# Residue replacements in a 67-residue minibinder against a bacterial effector-binding domain

The target is the AraC effector-binding domain-containing protein from Bacteria.

Target sequence: MKPIQREEFTVRGLSVRTTNRAETQPETAIIPGLWQEFGRVCGNCAEPVRVYGVYSDYDSDIHGEFAVTAALPGDFPHPGAREVTIPAGTYLSFEGSGPCPATVIALWQKVWEYFARGNAPARTYRCDFEEYTGRESVAIFIGITNGKEENA

Starting binder sequence: ETALELLKKMSKASPEEREKLFKEVEKKAKEEMKEYRKNGGDPNDPGNVGALILRHLYPFYFFWLNQ

Structure prediction before any mutation:
């Protein structure tokens, strides 16, 4: 993983609001249904297509509500389509190649392990996202403050 | 066999076997989520492996794998 500056960009797709508590219980998890609906719309998308999973509009941190958007950079022909702006800023990038979804799951485990160590930069909880550039190519971007240049 | 091990098998399976394996992965991931909760796992932990699997299974299966 490494810090990287990203410019602002927009994507279009479908959004839900949820919590990590809800998503860790099979009875209340709604992110799977979001992606199922996204897939119904995008089943005819031409390759190569970049696909995004965007975590945004946090009420607080991992304990609060946040929005999840399944999206792509082009038109998304669905009456509930939402445009989401991924803000310019500093992100920690976690990149992987290999069979998905196993690869992206392993990347999230690395993200969790990294931020659990206690010496990681502070997360902004403004926007985090997954960027899929192919069937076996994915990166996770975690929004961070420029904590290295700020006092402890 | 864990849900993650079944999921790896699914990515290499024939189209006919993928649907069966998808259902097995989904079922096993939900069981692992319940075991994690039962064993006192933090319900706000985004690293819950079963939850990670369930969350990412659908985009891969319905968008990338079966196109």
């Amino acid at each position: 993983m490494k810090p990287i500056q990203r410019e602002e960009f927009t994507v279009r797709g479908l959004s839900v609001r949820t919590t990590n508590r809800a998503e860790t219980q099979p009875e209340t998890a709604i992110i799977p249904g979001l992606w199922q609906e996204f897939g119904r719309v995008c089943g005819n998308c031409a390759e190569p297509v970049r696909v995004y999973g965007v975590y945004s509009d946090y009420d607080s941190d991992i304990h609060g509500e946040f929005a999840v958007t399944a999206a792509l950079p082009g038109d998304f022909p669905h009456p509930g389509a939402r445009e989401v702006t991924i803000p310019a800023g500093t992100y920690l990038s976690f990149e992987g190649s290999g069979p998905c979804p196993a690869t992206v799951i392993a990347l999230w485990q690395k993200v969790w392990e990294y931020f659990a160590r206690g010496n990681a930069p502070a997360r902004t909880y403004r926007c985090d996202f997954e960027e899929y550039t192919g069937r076996e190519s994915v990166a996770i971007f975690i929004g961070i403050t420029n904590g290295k240049e700020e006092n402890a | 066999e864990t849900a993650l091990e079944l999921l790896k098998k699914m990515s290499k399976a024939s189209p006919e076997e993928r649907e069966k394996l998808f259902k097995e992965v989904e079922k096993k991931a939900k069981e692992e989520m319940k075991e994690y909760r039962k064993n006192g796992g933090d319900p706000n932990d985004p690293g819950n492996v079963g939850a990670l699997i369930l969350r990412h299974l659908y985009p891969f299966y319905f968008f990338w794998l079966n196109q």

The structures and the binding outcomes below were all computed, with each outcome judged from how well the predicted interface scored; nothing was measured.

## The third helix of the binder

Trial 1 combined three replacements on helix 3, I53W, R55M and F60I, in the reference, which was then the starting design. Together they were predicted to weaken binding greatly, and the reference was kept. In the reference, I53 packed on target I105, R55 on I31, and F60 on C100 and P101. The prediction for the triple variant did not settle on a reliable placement, so its new contacts cannot be read. One possible reason is size: tryptophan is much bulkier than the isoleucine it replaced. The trial cannot say which replacement did the harm.

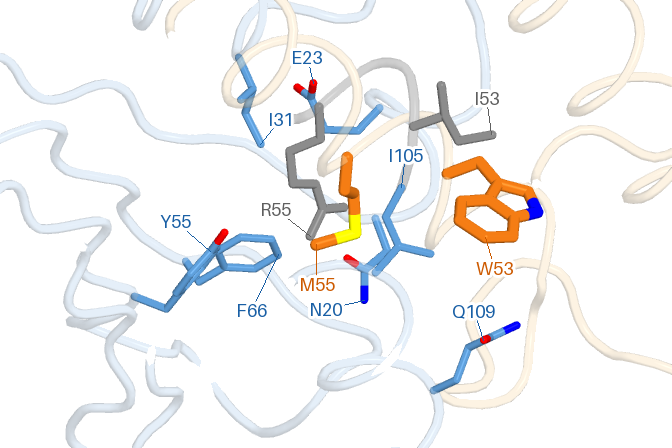
Close-up of I53W and R55M near target residues N20, I31, I105 and Q109, with the old side chains in gray, the new ones in orange and the target in blue. Only one of the repeated predictions is pictured each time, with dashes for its possible hydrogen bonds; only those that persist from model to model count as bonds in the text.

Trial 2 tested F63M, near the C-terminal end of helix 3. Predicted binding was essentially unchanged, and the reference stayed as it was. F63 had packed on target residues C42, C45 and V51, whereas M63 kept only V51. Methionine is also large and nonpolar, which may be why the exchange cost so little despite the shorter list of contacts.

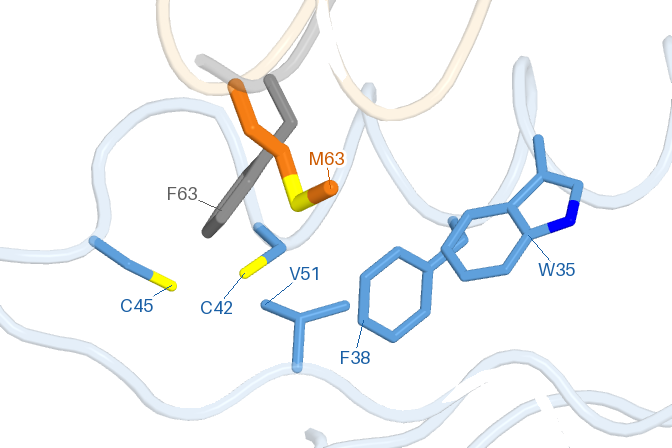
Close-up of F63M beside target residues W35, F38, C42, C45 and V51.

Trial 3 tested Y58N, in the middle of helix 3. It was predicted to leave binding about where it was, so Y58 was retained. The tyrosine had packed on target P32 and Q36. The asparagine side chain instead formed a hydrogen bond to the backbone of P32 and packed on W35. The new polar contact may have offset the loss of the aromatic ring.

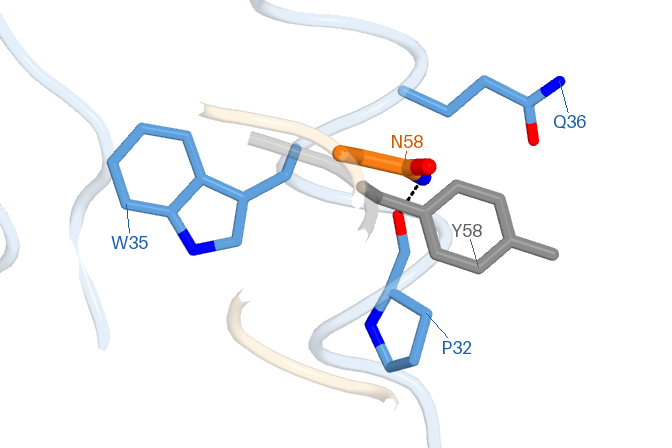
Close-up of Y58N beside target residues P32, W35 and Q36.

Trial 4 tested H56R, also on helix 3. It was predicted to weaken binding, and H56 stayed in the reference. The histidine had packed on target V104 and I105 and hydrogen-bonded to E130. The arginine kept those neighbors, formed a salt bridge with E130, added a hydrogen bond to Y55 and reached W108. On paper this is a richer set of contacts, so the contacts do not explain the result. Elsewhere, the backbone hydrogen bond from P43 to target T24 was lost.

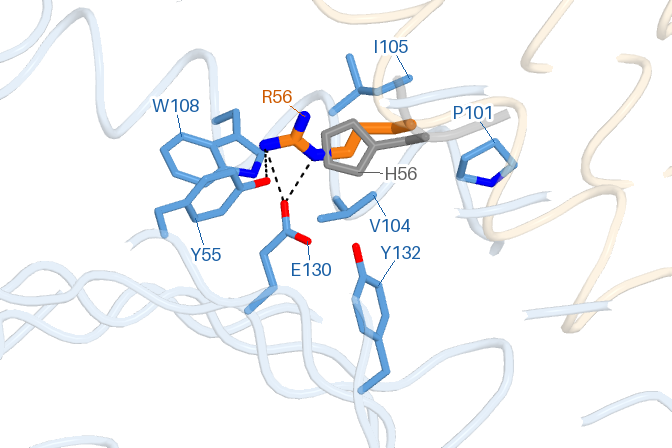
Close-up of H56R among target residues Y55, V104, I105, W108 and E130.

## Helix 1, helix 2 and the loop before helix 3

Trial 5 combined L7D on helix 1, R37K on helix 2 and F60T on helix 3. The set was predicted to weaken binding greatly and was not adopted. In the reference, L7 packed on target P101 and A102, R37 hydrogen-bonded to Q25 and paired with the acidic E27, and F60 packed on C100 and P101. No dependable placement emerged for the variant. L7D put a negative charge where a greasy side chain had met P101 and A102, a plausible source of trouble, but the three effects were not separated.

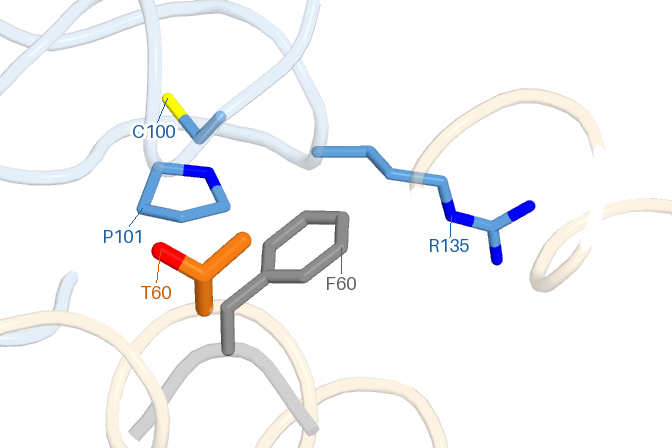
Close-up of F60T beside target residues C100, P101 and R135.

Trial 6 tested N44D, in the loop between helices 2 and 3. It was predicted to strengthen binding, and D44 was carried forward in a new reference. N44 had only packed on target H63. D44 kept that contact, hydrogen-bonded to H63 and formed a salt bridge with R21. The likely reason is charge: aspartate is negative where asparagine is neutral, and R21 is positive. The contact between F63 and target C42 dropped out.

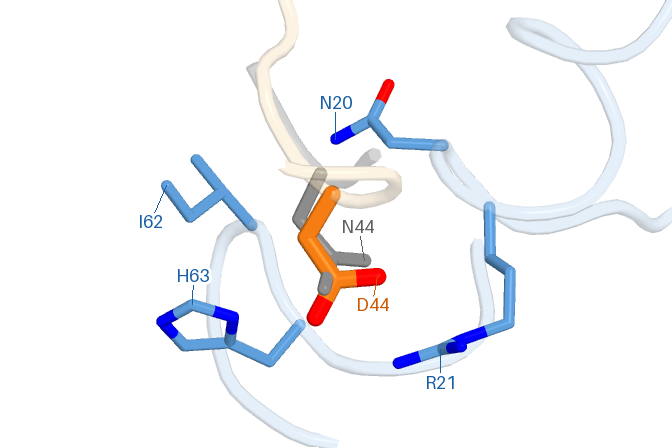
Close-up of N44D beside target residues N20, R21, I62 and H63.

## Helix 3 together with its neighbors

Trial 7 combined L4V on helix 1 with L52F and R55Y on helix 3. The trio was predicted to weaken binding greatly, and the reference did not change. L4 had made only marginal contact with target I105, and V4 made none that held. F52 packed on W112 as well as W108, which L52 had already met. Y55 kept I31, added E23 and hydrogen-bonded to N20. The local gains do not account for the outcome, although helix 2 lost contacts: M33 with Q25, K34 with P26, and the hydrogen bond from R37 to Q25.

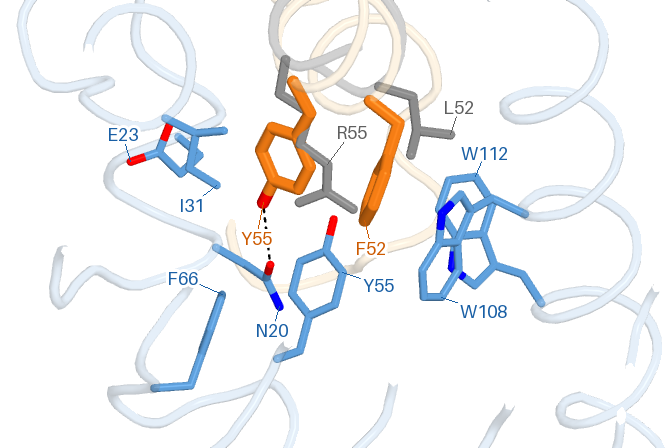
Close-up of L52F and R55Y near target residues N20, E23, I31, W108 and W112.

Trial 8 combined K30Y and R37N on helix 2 with L57R on helix 3. It was predicted to weaken binding greatly, so none of the three was kept. K30 had packed on target P26, and Y30 covered both Q25 and P26. R37 had bonded to Q25 and E27, while N37 made no lasting contact. L57 had grazed P101, and R57 only grazed E23 and P32. The whole binder also shifted, and M33 and K34 lost their contacts with P26. The missing positive charge opposite E27 may have contributed, but the bundle does not isolate it.

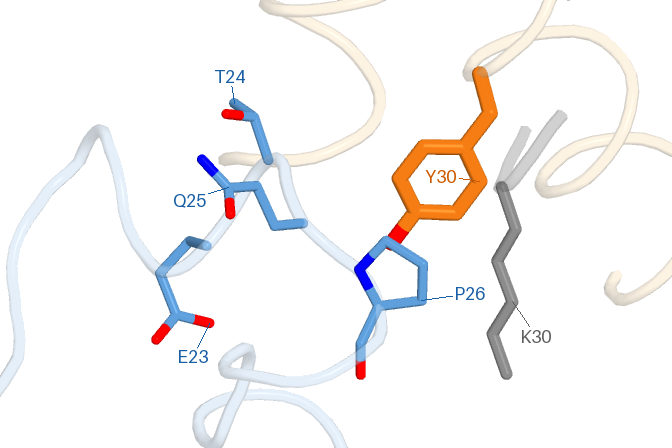
Close-up of K30Y beside target residues E23, T24, Q25 and P26.

Trial 9 tested V49L, at the start of helix 3. It was predicted to strengthen binding by a large margin, and L49 joined D44 in the reference. V49 had only grazed target Q109, and L49 touched Q109 and I105 just as lightly. Leucine is larger and more greasy than valine, which may help, but such slight contacts do not explain so large an effect. F63 regained its contact with C42, while L7 lost A102.

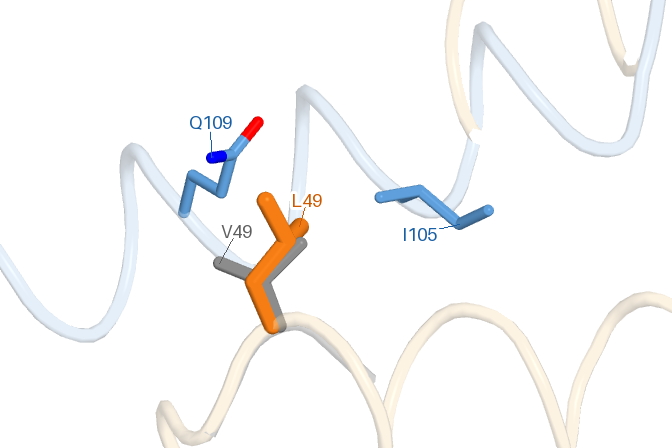
Close-up of V49L beside target residues I105 and Q109.

Trial 10 tested F60L, toward the C-terminal end of helix 3. It was predicted to weaken binding, and F60 remained. Both side chains packed on target C100 and P101, so the contact list at this position did not change. What leucine lacks is the aromatic ring, and that may be the cost. Nearby, Y58 gained W35 and F62 gained G39, while the backbone hydrogen bond from P46 to W112 disappeared.

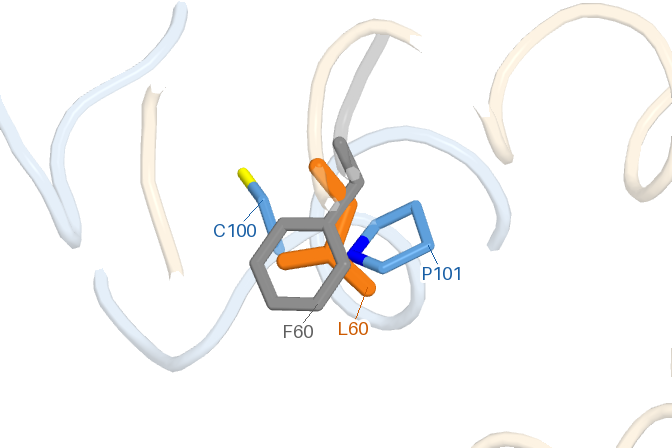
Close-up of F60L beside target residues C100 and P101.

## The C-terminal end and its surroundings

Trial 11 combined H56F on helix 3 with N66Y and Q67W in the C-terminal tail. The set was predicted to weaken binding and was left out of the reference. F56 still packed on target V104, I105, W108 and E130 but lost the hydrogen bond to E130. Y66 gave up the contact N66 had made with G43. The Q67 side chain had hydrogen-bonded to the backbone of G43, and W67 instead spread over target residues P48, V51 and Y132 to R135. The lost bond to E130 may have mattered, but it cannot be the whole story at position 56, since H56R had kept a polar link there and also fared worse.

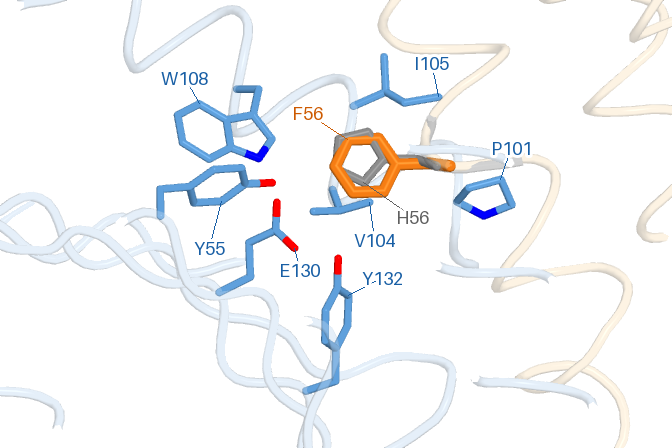
Close-up of H56F among target residues Y55, V104, I105, W108 and E130.

Trial 12 combined L7I on helix 1 with L49N and F62M on helix 3. It was predicted to weaken binding greatly, and the reference stood. I7 packed on target A102 as well as P101, the one residue L7 had met. N49 hydrogen-bonded to Q109, and M62 exchanged Q36 for G39. W64 lost V51 and Y132. One candidate cause is the polar asparagine at position 49, where a larger greasy side chain had been favored, but the trial does not isolate it.

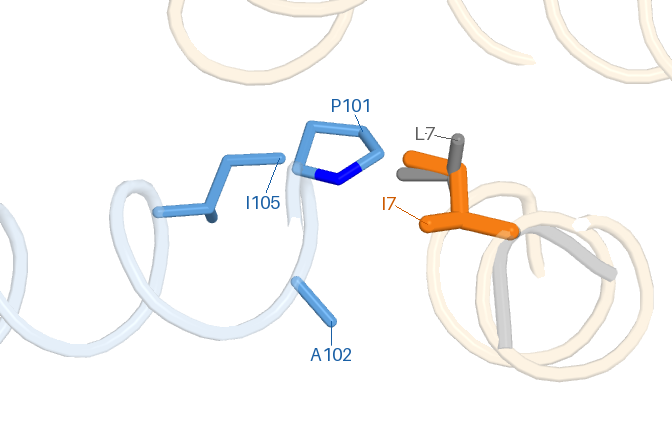
Close-up of L7I beside target residues P101, A102 and I105.

Trial 13 tested F63V, returning to the position of trial 2. It was predicted to weaken binding, so F63 was kept. The phenylalanine had packed on target F38, G39, C42 and V51, and V63 held only F38. Valine is much smaller than either phenylalanine or methionine, and probably fills this greasy patch less well. The salt bridge to E27 also passed from R37 to K34.

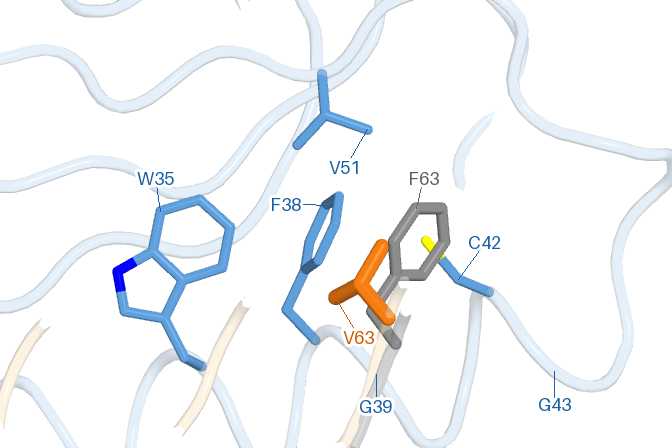
Close-up of F63V beside target residues W35, F38, G39, C42 and V51.

## Helix 2, then the far end of helix 3

Trial 14 combined K30R, M33K and K34R, all on helix 2. It was predicted to weaken binding greatly, and all three original residues were retained. R30 kept its contact with target P26. M33 had packed on T24, Q25 and P26, but K33 only skimmed T24, and R34 lost the contact K34 had made with P26. The binder shifted, and R37 lost both Q25 and E27. Replacing greasy methionine with a charged lysine is a likely contributor, though not an isolated one.

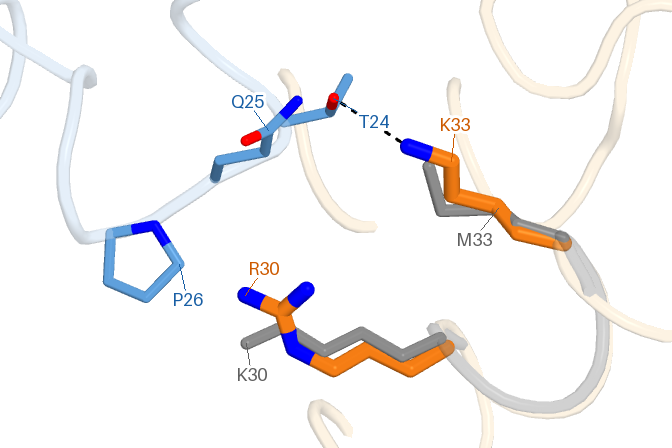
Close-up of K30R and M33K beside target residues T24, Q25 and P26, with the old binder laid onto the new pose.

Trial 15 tested W64F, near the end of helix 3. It was predicted to weaken binding, and W64 stayed. The tryptophan had packed on target V51, Y132, G134 and R135. F64 kept all of these except G134, along with the backbone hydrogen bond to R135. The smaller aromatic ring probably covers less of the target. The backbone hydrogen bond from P46 to W112 was also lost.

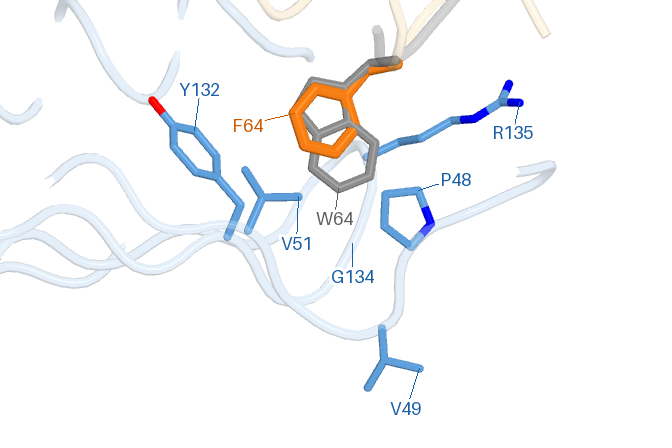
Close-up of W64F beside target residues V51, Y132, G134 and R135.

Trial 16 combined S11D on helix 1 with H56T and Y58Q on helix 3. The set was predicted to weaken binding and was not carried forward. S11 had made no steady contact, whereas D11 packed on target P99 but lay close to E136, which is also negative. T56 kept V104 and I105 but lost the hydrogen bond to E130. Q58 kept P32 and exchanged Q36 for W35. Repulsion between D11 and E136 may have contributed, but the shares of the three were not separated.

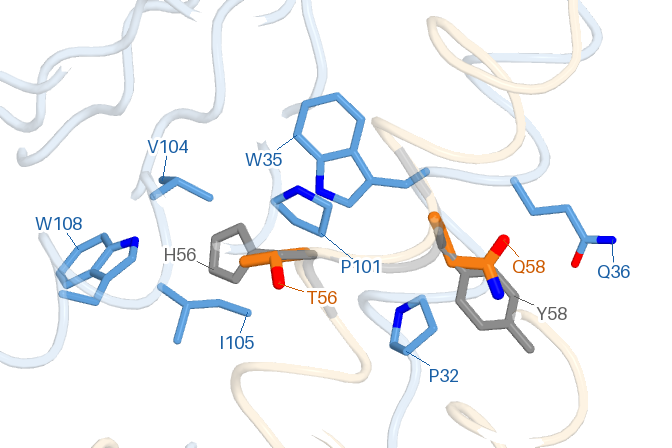
Close-up of H56T and Y58Q near target residues P32, W35, Q36, V104 and I105.

Trial 17 combined P59A, F62Y and F63V on helix 3. It was predicted to strengthen binding, and all three entered the reference beside D44 and L49. A59 still packed on target W35. Y62 kept its packing on Q36 and added a hydrogen bond to it. V63 packed on W35 and F38 but gave up G39, C42 and V51. Since F63V alone had fared worse, the gain presumably came from P59A, F62Y or the combination, and the polar hydroxyl of Y62 is one plausible source.

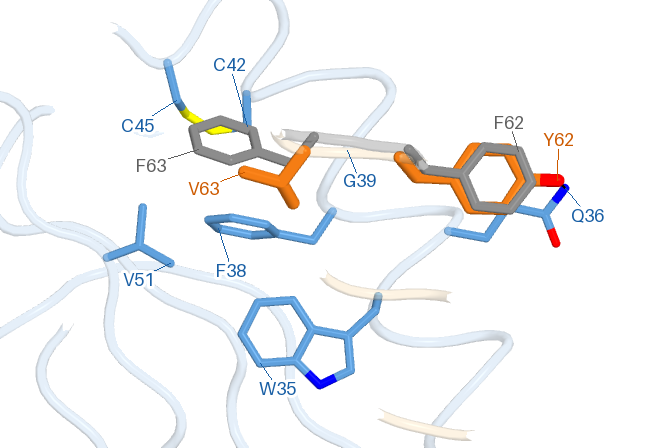
Close-up of F62Y and F63V beside target residues W35, Q36, F38, G39, C42 and V51.

Trial 18 combined R37E on helix 2, N48R in the loop and Y62W on helix 3. It was predicted to weaken binding, and the reference was unchanged. R37 had hydrogen-bonded to target Q25 while lying near the like-charged R21, and E37 kept the bond to Q25. R48 added a hydrogen bond to T24, which N48 had only packed against. W62 still packed on Q36 but lost the hydrogen bond, perhaps part of the cost, though the bundle leaves this open.

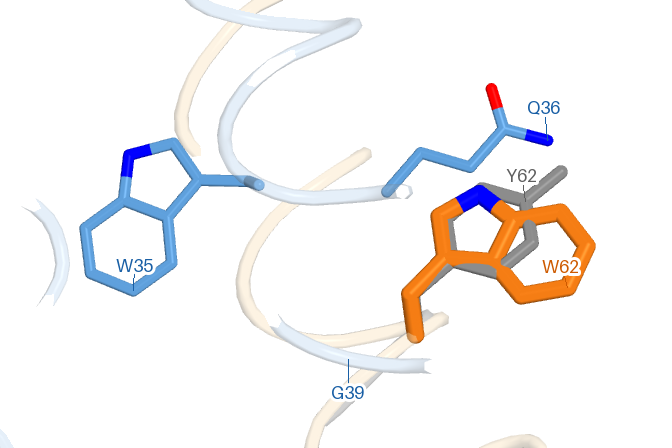
Close-up of Y62W beside target residues W35, Q36 and G39.

## The resulting design

The best design was therefore the one from trial 17, which carries N44D, V49L, P59A, F62Y and F63V. It was predicted to bind far more strongly than the starting design.

Final binder sequence: ETALELLKKMSKASPEEREKLFKEVEKKAKEEMKEYRKNGGDPDDPGNLGALILRHLYAFYYVWLNQ

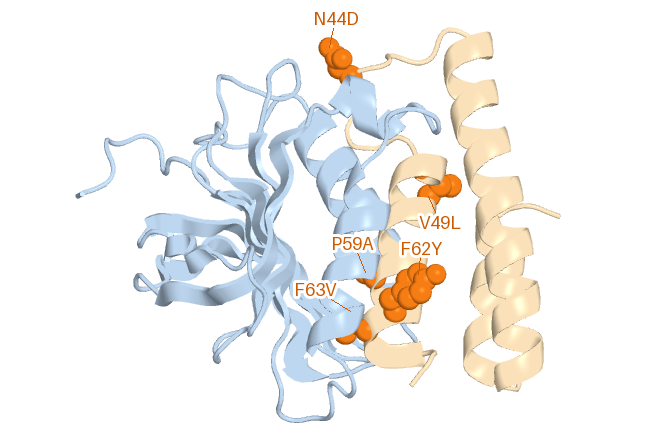
The whole final complex, with the target in pale blue, the binder in pale orange and the side chains that differ from the start as orange spheres.

## What this target wants from a binder

The predictions favor a greasy, partly aromatic helix 3. Position 60 should stay phenylalanine, which meets C100 and P101: leucine alone was worse, and isoleucine and threonine appeared only in sets that failed badly. Position 64 wants tryptophan against V51, Y132 and R135. Position 49 favors leucine, for reasons the contacts leave unclear.

Histidine is the safest choice at position 56, near V104, I105 and E130. Arginine alone was worse there, and phenylalanine and threonine came in sets that were worse. Position 58 tolerated asparagine. At position 63 methionine was neutral and valine alone was costly, yet valine was accepted alongside A59 and Y62. Tyrosine at position 62 can bond to Q36, but its own contribution was never isolated.

In the loop, an acid at position 44 suits R21 and H63, the clearest case of matched charge. On helix 2, the predictions favor keeping greasy M33 over T24, Q25 and P26, and basic residues at 34 and 37 near E27 and Q25, although the evidence comes only from combined replacements.

What to avoid is a small side chain where an aromatic one covers the target, a new negative charge near E136, and the assumption that more contacts mean stronger predicted binding, which H56R contradicted.